Mutating a minibinder against ATP synthase subunit delta

The target was ATP synthase subunit delta from Acidihalobacter, or possibly one domain of it: MSEQVTLARPYARAAFELAQAENAIERWKSAVETLAALSVMPDVQAVIGDPRLPPMVQAQILIDAGGDAFDTEASNLVRVLAENRRLDVAPEIAAHFEAMADAAAGTVEAEAVSAYPLDEAQRKQLVEALKRRLGKNVNLQTREDPELLGGVVVRAGDLVIDGSLKGRLGQMARAMSR

The starting design was a helical minibinder of 63 residues: PSLLELSFLLIKEYYYENYQSPEYLAFKKEEPELAEKLEKAIKEGDKNEAQKSFGDWMIFLMQ

Predicted complex (target, then binder):
């Protein structure tokens, strides 16, 4: 893993967390892509590489060049990158940001194991319940296992929801022992 | 007894222990038609419908 990829990750994460908190992923994506595009232009590379230019002057040149792509917060990112001498990792910042945005928009794979065939209405209800819990779209695959005796068990990544008859009877048996 | 017969007997036992529980009363309030199907299936001994309708109850609780 290159040193540039490692140095870029914290900046991309910070930008992505702000983007998520503000529901502004598309605006931030445009900003980091614009910064990356600028950073590889020969004229901009000459600015970034000039030790006689103060970091804040370098930042302002890039902010002016990016125009509408840089709102106040994106301009602050450019300034932080200039101050820390990280403008040269802007392409890696954009790549990490895009990967995080794709993952956040991605679909979660889930499996439901049921004692009986789920009909379409049941499947739809289950998908909607999972969407609410996970905050993401869900691709649901189903499998039957009569040994469950009844109900449904759902797995989606680390999430397990046990709505099986066996699980409910076990809960009831423990409560009765009180 | 077959797995279906065992399933029905256990669904029926679970229902009679829990039909007054807050969880069931919420299910019946929000999905009265589904709850009625479960209750009818238990009363009439419709084992396949009882299995399906128990599933509806459990899926409701996953919300």
């Amino acid at each position: 893993m290159s040193e540039q990829v490692t140095l870029a990750r914290p900046y991309a994460r910070a930008a992505f967390e702000l983007a998520q908190a503000e529901n502004a992923i598309e605006r931030w994506k445009s900003a980091v892509e614009t910064l990356a595009a600028l950073s590889v232009m020969p004229d901009v590379q000459a600015v970034i590489g000039d030790p006689r230019l103060p970091p804040m002057v370098q930042a302002q040149i890039l902010i002016d060049a990016g125009g509408d792509a840089f709102d106040t917060e994106a301009s602050n990112l450019v300034r932080v990158l200039a101050e820390n001498r990280r403008l040269d990792v802007a392409p890696e910042i954009a790549a990490h940001f895009e990967a995080m945005a794709d993952a956040a928009a991605g679909t979660v794979e889930a499996e439901a194991v049921s004692a009986y065939p789920l009909d379409e209405a049941q499947r739809k209800q289950l998908v909607e319940a999972l969407k609410r819990r996970l905050g993401k779209n869900v691709n649901l695959q189903t499998r039957e296992d009569p040994e469950l005796l009844g109900g449904v068990v759902v797995r989606a990544g680390d999430l397990v929801i046990d709505g099986s008859l066996k699980g409910r009877l076990g809960q009831m048996a423990r409560a009765m022992s009180r | 007894p077959s797995l279906l017969e065992l399933s029905f007997l256990l669904i029926k036992e679970y229902y009679y222990e829990n039909y007054q529980s807050p969880e069931y009363l919420a299910f019946k309030k929000e999905e009265p038609e589904l709850a009625e199907k479960l209750e009818k299936a238990i009363k009439e001994g419709d084992k396949n419908e009882a299995q399906k309708s128990f599933g509806d109850w459990m899926i409701f609780l996953m919300q």

The site had two main regions. Binder helix 1 lay along target P146 and L149 and continued past the helix bearing L165, R168, L169 and M172. Binder helix 4 ran from target Y116 and D119, across G150 and G151, to a hydrophobic patch formed by L126, V152, V154 and I161, with Q122, Q125 and R133 around its rim.

Every structure and outcome here was computed by prediction, and none was measured in an assay. Each candidate was built on the current lead, meaning the best design up to that point, and compared with it.

The first candidate carried I59A. Binder I59, in helix 4, had packed against target Q122, Q125 and L126. This variant was predicted to be a far worse binder than the current lead, and was dropped. It could not be placed reliably on the target. Alanine keeps a helix comfortable but has only a methyl side chain, so the likely cost was the hydrophobic bulk that had covered L126.

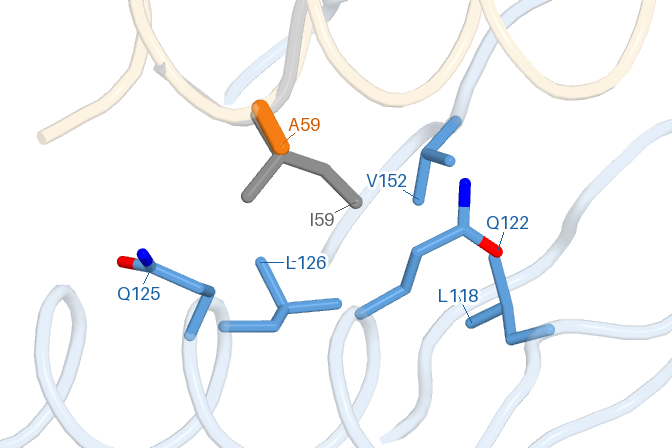
I59A overlaid on the earlier pose near target Q122, Q125 and L126, with the old side chain gray, the new one orange and target residues blue. These views use one predicted model apiece and draw its polar contacts as dashes; a bond that most other predictions lack is treated as absent in the text.

Next came L6M/Q63P. Binder L6 had rested on target L149, while the terminal Q63 only brushed Q125, A129 and R132. The predicted verdict on binding was unfavorable, and the starting design stayed. M6 made only slight contact with L149, and P63 grazed A129, R133 and I161. Binder M62 picked up target L126 but lost its backbone hydrogen bond to R133. Proline may have disturbed the neighboring backbone, though the looser fit at position 6 could also have contributed.

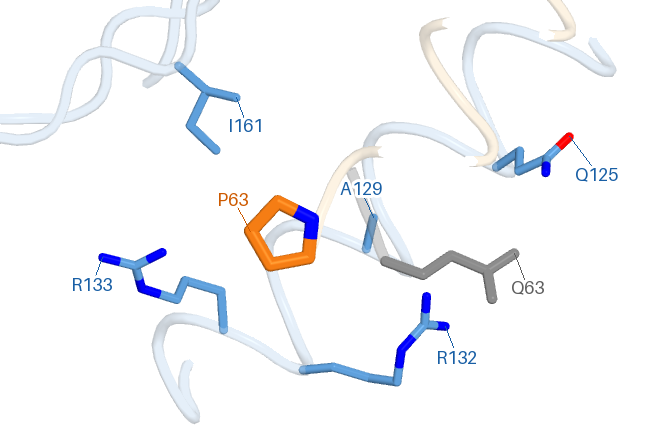
Q63P beside target Q125, A129, R132, R133 and I161.

F54Y changed a binder ring that lay over target G150, G151 and L165. With this mutation, the complex was expected to form about as readily as before, so it was not kept. Tyrosine covered the same residues. Elsewhere, binder Q63 gained a hydrogen bond to target R132, while binder Y14, E17 and M58 lost packing on L169, M172 and R168, respectively. Glycines leave a surface open to a flat ring, and either aromatic seemed to suit it.

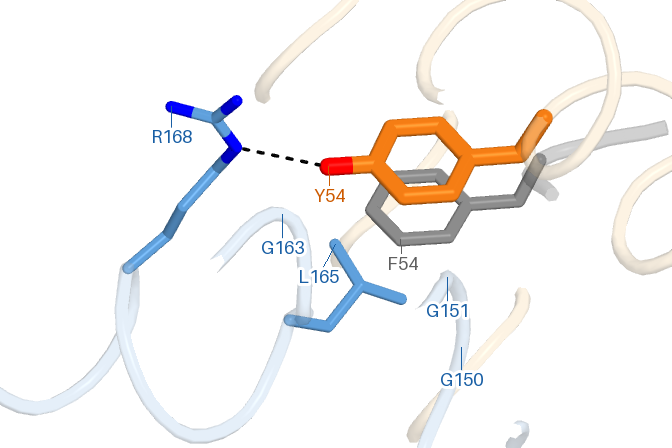
F54Y with target G150, G151 and L165.

In L3R/M62E, binder L3 had touched target P146, and M62 had packed on V152, V154 and I161 while its backbone bonded to R133. Swapped into the current lead, the pair severely impaired predicted binding and was rejected. R3 kept P146 and added a salt bridge to target E147. E62 formed salt bridges with R133 and R168 and still touched I161, but lost both valines and the backbone bond. Exposed ion pairs probably could not repay the lost hydrophobic packing, although neither mutation was tested alone.

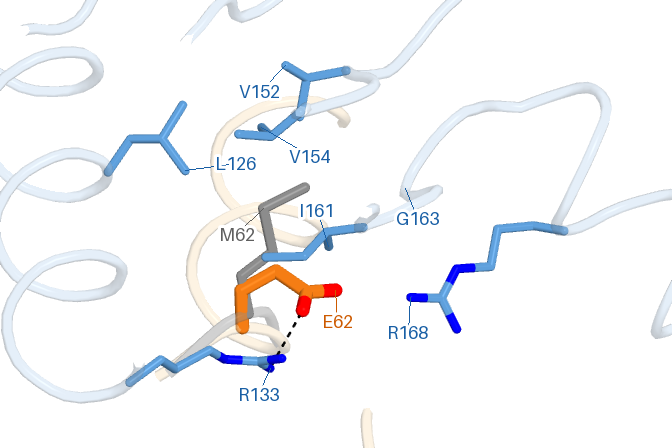
M62E among target R133, V152, V154, I161 and R168.

E23V replaced a glutamate in binder helix 2 that had formed a salt bridge with target R168. According to the prediction, the variant bound worse than the current lead, which remained in place. Valine found no lasting contact with the target. Helix 1 contacts also changed, with Y14 gaining target L165, I11 losing it and L6 losing L149. The missing charge pair was a plausible cause, but so was this rearrangement.

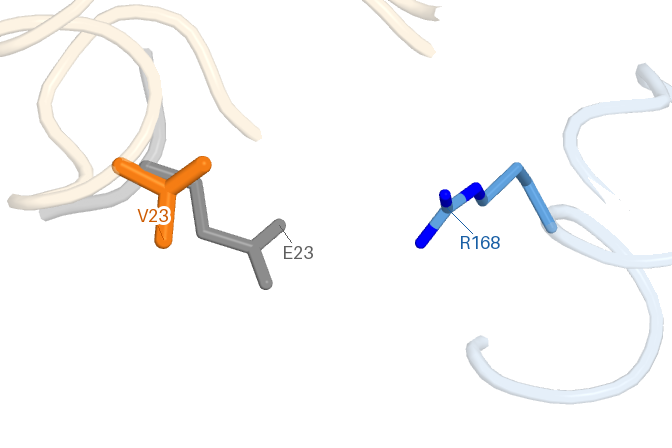
E23V and target R168.

Q51L altered a helix 4 residue that had packed on target Y116 and hydrogen bonded to the backbone of L149. The variant was a better predicted binder and became the current lead. Leucine kept the Y116 contact without the hydrogen bond, and binder Y14 took over from I11 in packing on target L165. A nonpolar side chain probably suited the tyrosine ring better. A glutamine must shed water to make its hydrogen bond, so that bond may have been worth little overall.

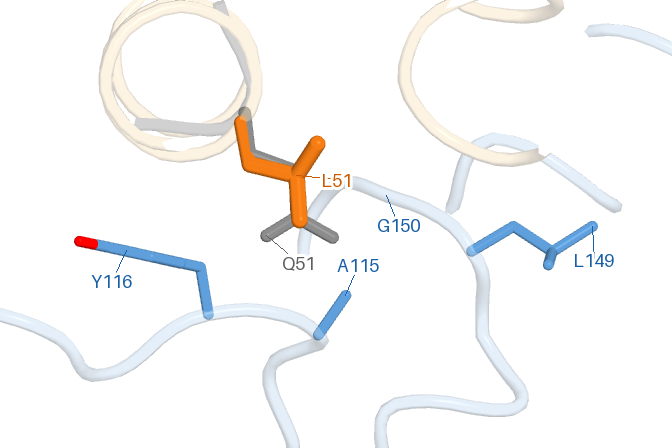
Q51L near target A115, Y116, L149 and G150.

Y14F/F54Y was then tried on the Q51L design. Binder Y14 had touched target L165, R168, L169 and M172, and F54 still covered G150, G151 and L165. The computed verdict was neutral, and neither mutation was carried forward. Y54 again preserved its contacts, whereas F14 kept only R168. Binder K52 gained packing on target Q122, but E17 lost M172, and both E23 and M58 lost R168. The contacts did not explain why so much loss cost so little, and they cast doubt on the E23 salt bridge being essential.

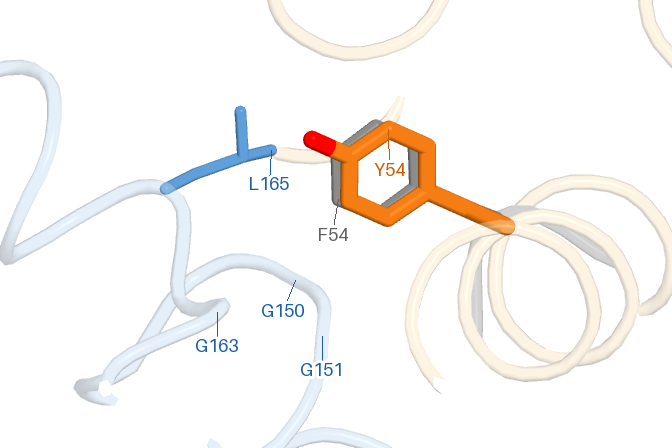
F54Y beside target G150, G151, G163 and L165.

F54R/Q63I replaced the same binder ring over target G150, G151 and L165, along with Q63, which in the current lead bonded to Q125 and packed on A129. The complex was predicted to form far less readily, and the pair was discarded. No trustworthy binding mode emerged. Arginine would put a flexible, charged chain where flat rings had fitted, close to the positive target R168. That made F54R the likelier culprit, though a share for Q63I could not be excluded.

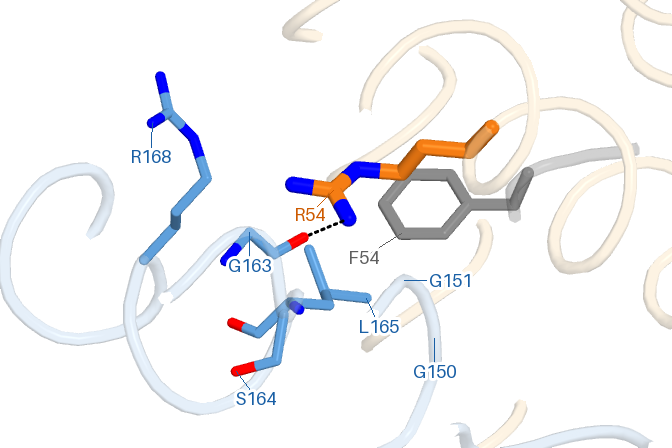
F54R with target G150, G151, L165 and R168.

S7V changed a small residue in binder helix 1 that both packed on target L149 and hydrogen bonded to its backbone. In the current lead, this one change greatly weakened predicted binding and was not kept. The model could not settle on a docked arrangement. Valine has no hydroxyl to make that bond, and its branched shape may also have crowded the target loop. Unlike position 51, this spot seemed to need its polar group, its small size or both.

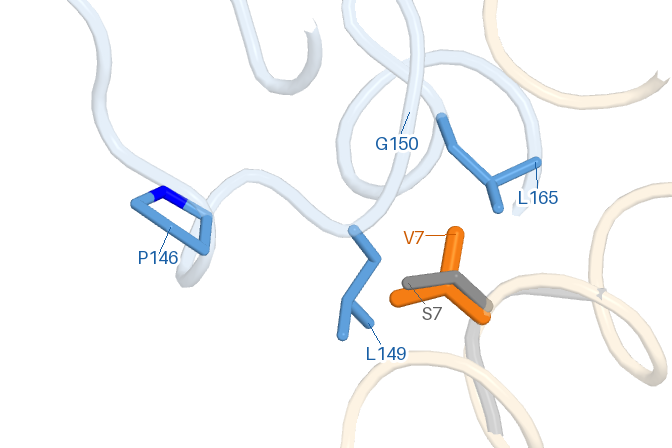
S7V overlaid on the earlier pose near target P146, L149, G150 and L165.

K52E/G55Y followed. Binder K52 had packed on target Y116 and D119, with a salt bridge to D119 and a backbone hydrogen bond to Q122, while G55 barely reached Q122 and G151. By the prediction, the variant bound about as well as the current lead, so it did not replace it. E52 kept only a faint contact with Q122. Y55 packed on L118, Q122, G151 and V152 and bonded to the Q122 backbone. Several other contacts shifted, with binder S7 gaining a hydrogen bond to target Y116 and L3 losing P146. The new ring may have offset the lost salt bridge, but the two effects were not separated.

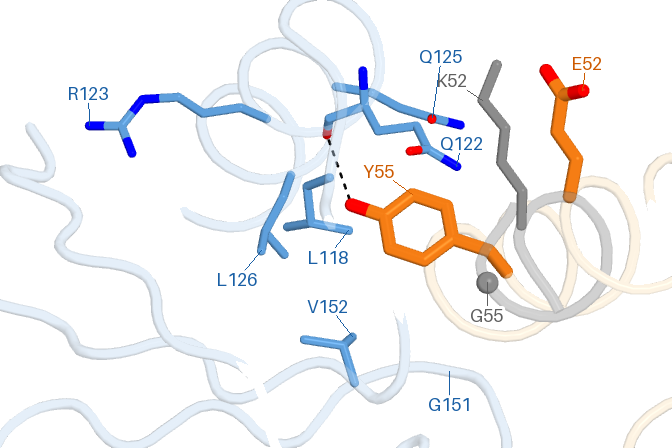
G55Y and K52E with target L118, Q122, G151 and V152.

In L6F/I59E, binder L6 had by now only grazed target L149, whereas I59 still packed on Q122, Q125 and L126. This candidate was a much poorer binder in the model and was set aside. Its position on the target was uncertain. Glutamate would bring a charge against L126, and the result agreed with I59A in suggesting a need for hydrophobic bulk there. The effect of L6F itself remained unknown.

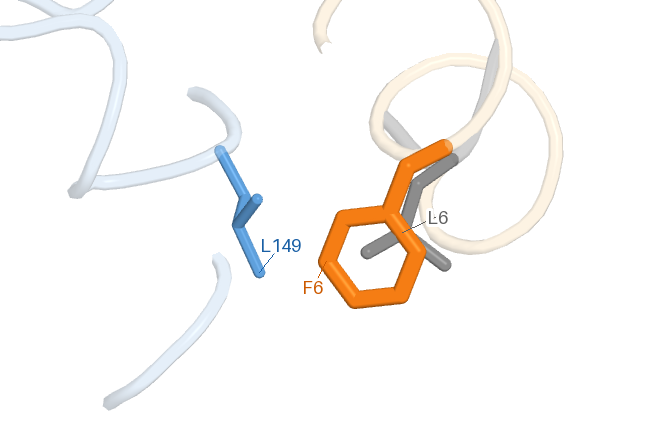
L6F overlaid on the earlier pose beside target L149.

L6N/K52E changed that same light contact with target L149 and the binder lysine engaged with Y116, D119 and Q122. The predicted verdict was strongly unfavorable, leaving the Q51L design in the lead. There was no reliable complex to inspect. E52 would face the like charge of D119, this time without Y55 to compensate. Asparagine is also a poor helix former and a poor partner for leucine, so either mutation could have been responsible.

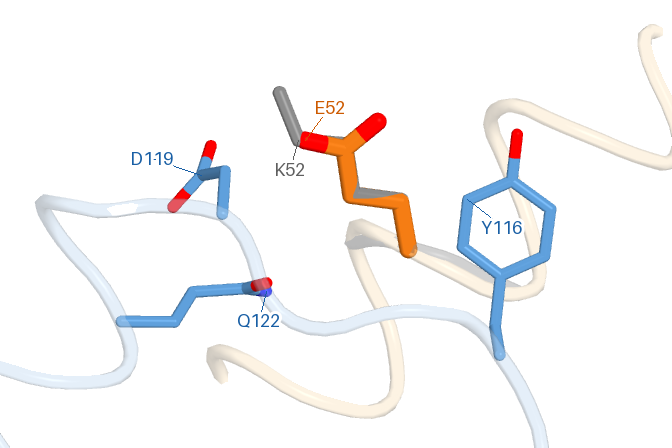
K52E overlaid on the earlier pose near target Y116, D119 and Q122.

N48R/L61Y involved binder N48, which had packed on target Y116, and L61, which lay only just in contact with R133 and R168. With both mutations, the complex was expected to form much less readily, and they were dropped. R48 still packed on Y116, and Y61 still only skimmed the two arginines. These nearly unchanged contacts offered no explanation for the decline.

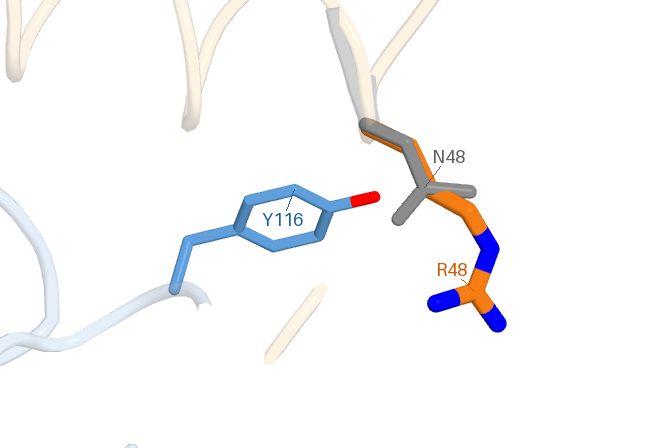
N48R beside target Y116.

N48E/M58F again replaced the binder asparagine on target Y116, together with M58, which had packed on G163 and R168. Introduced into the current lead, the pair sharply reduced predicted binding and was rejected. The binder had no dependable placement. A rigid ring may not have fitted where flexible methionine did. However, both candidates that changed N48 fared badly, so losing the asparagine may have mattered too.

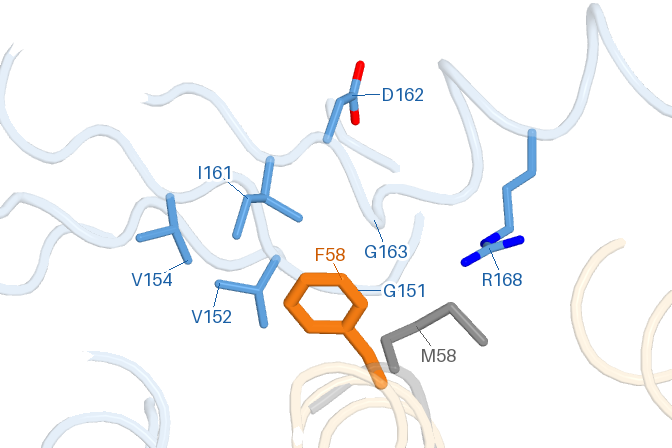
M58F among target V152, V154, I161, G163 and R168.

E17R/G55A changed binder E17, which had packed on target M172, and G55, with its slight contacts to Q122 and G151. According to the prediction, the variant bound better than the current lead, and it took over. R17 still packed on M172, and A55 added a light touch on L118. Alanine may have steadied helix 4 and filled a small gap, while the long arginine chain may have suited methionine. The contacts changed little, and neither mutation could be credited alone.

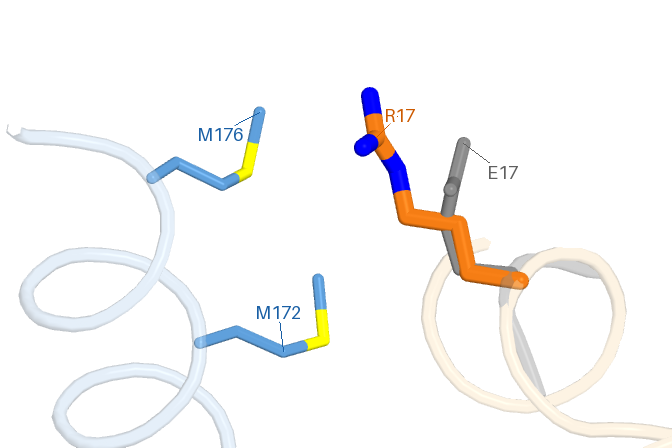
E17R near target M172 and M176.

The best design overall thus carried E17R/Q51L/G55A. It had a confidently modelled interface and was predicted to bind far better than the starting design: PSLLELSFLLIKEYYYRNYQSPEYLAFKKEEPELAEKLEKAIKEGDKNEALKSFADWMIFLMQ

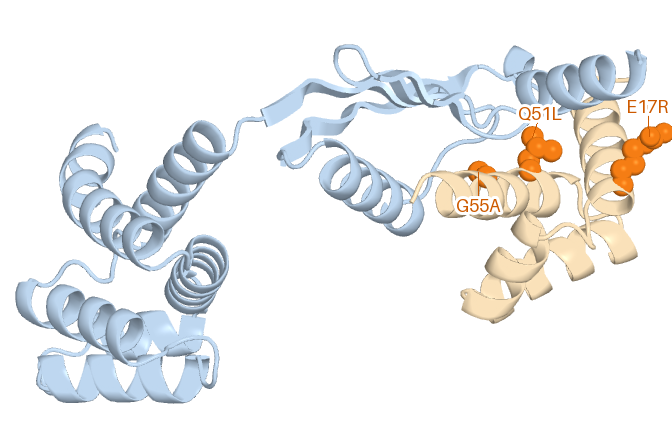
The final complex, with the target pale blue, the binder pale orange and the side chains that differ from the start as orange spheres.

Taken together, the predictions favored a largely hydrophobic face on binder helix 4, with leucine at 51 against target Y116, an aromatic ring at 54 over G150 and G151, and a bulky nonpolar residue at 59 against L126. Paired mutations gave weaker support for keeping N48, methionines at 58 and 62, and lysine at 52 opposite target D119. In helix 1, they favored serine at 7 bonding to the target L149 backbone, while L10 and Y14 covered L165 and L169 in the best model. Arginine at 17 and alanine at 55 were favored as a pair, and glutamate was preferred to valine at 23. The changes to avoid were alanine at 59, valine at 7 and, less certainly, charges at 54, 59 or 62, even where they offered new salt bridges.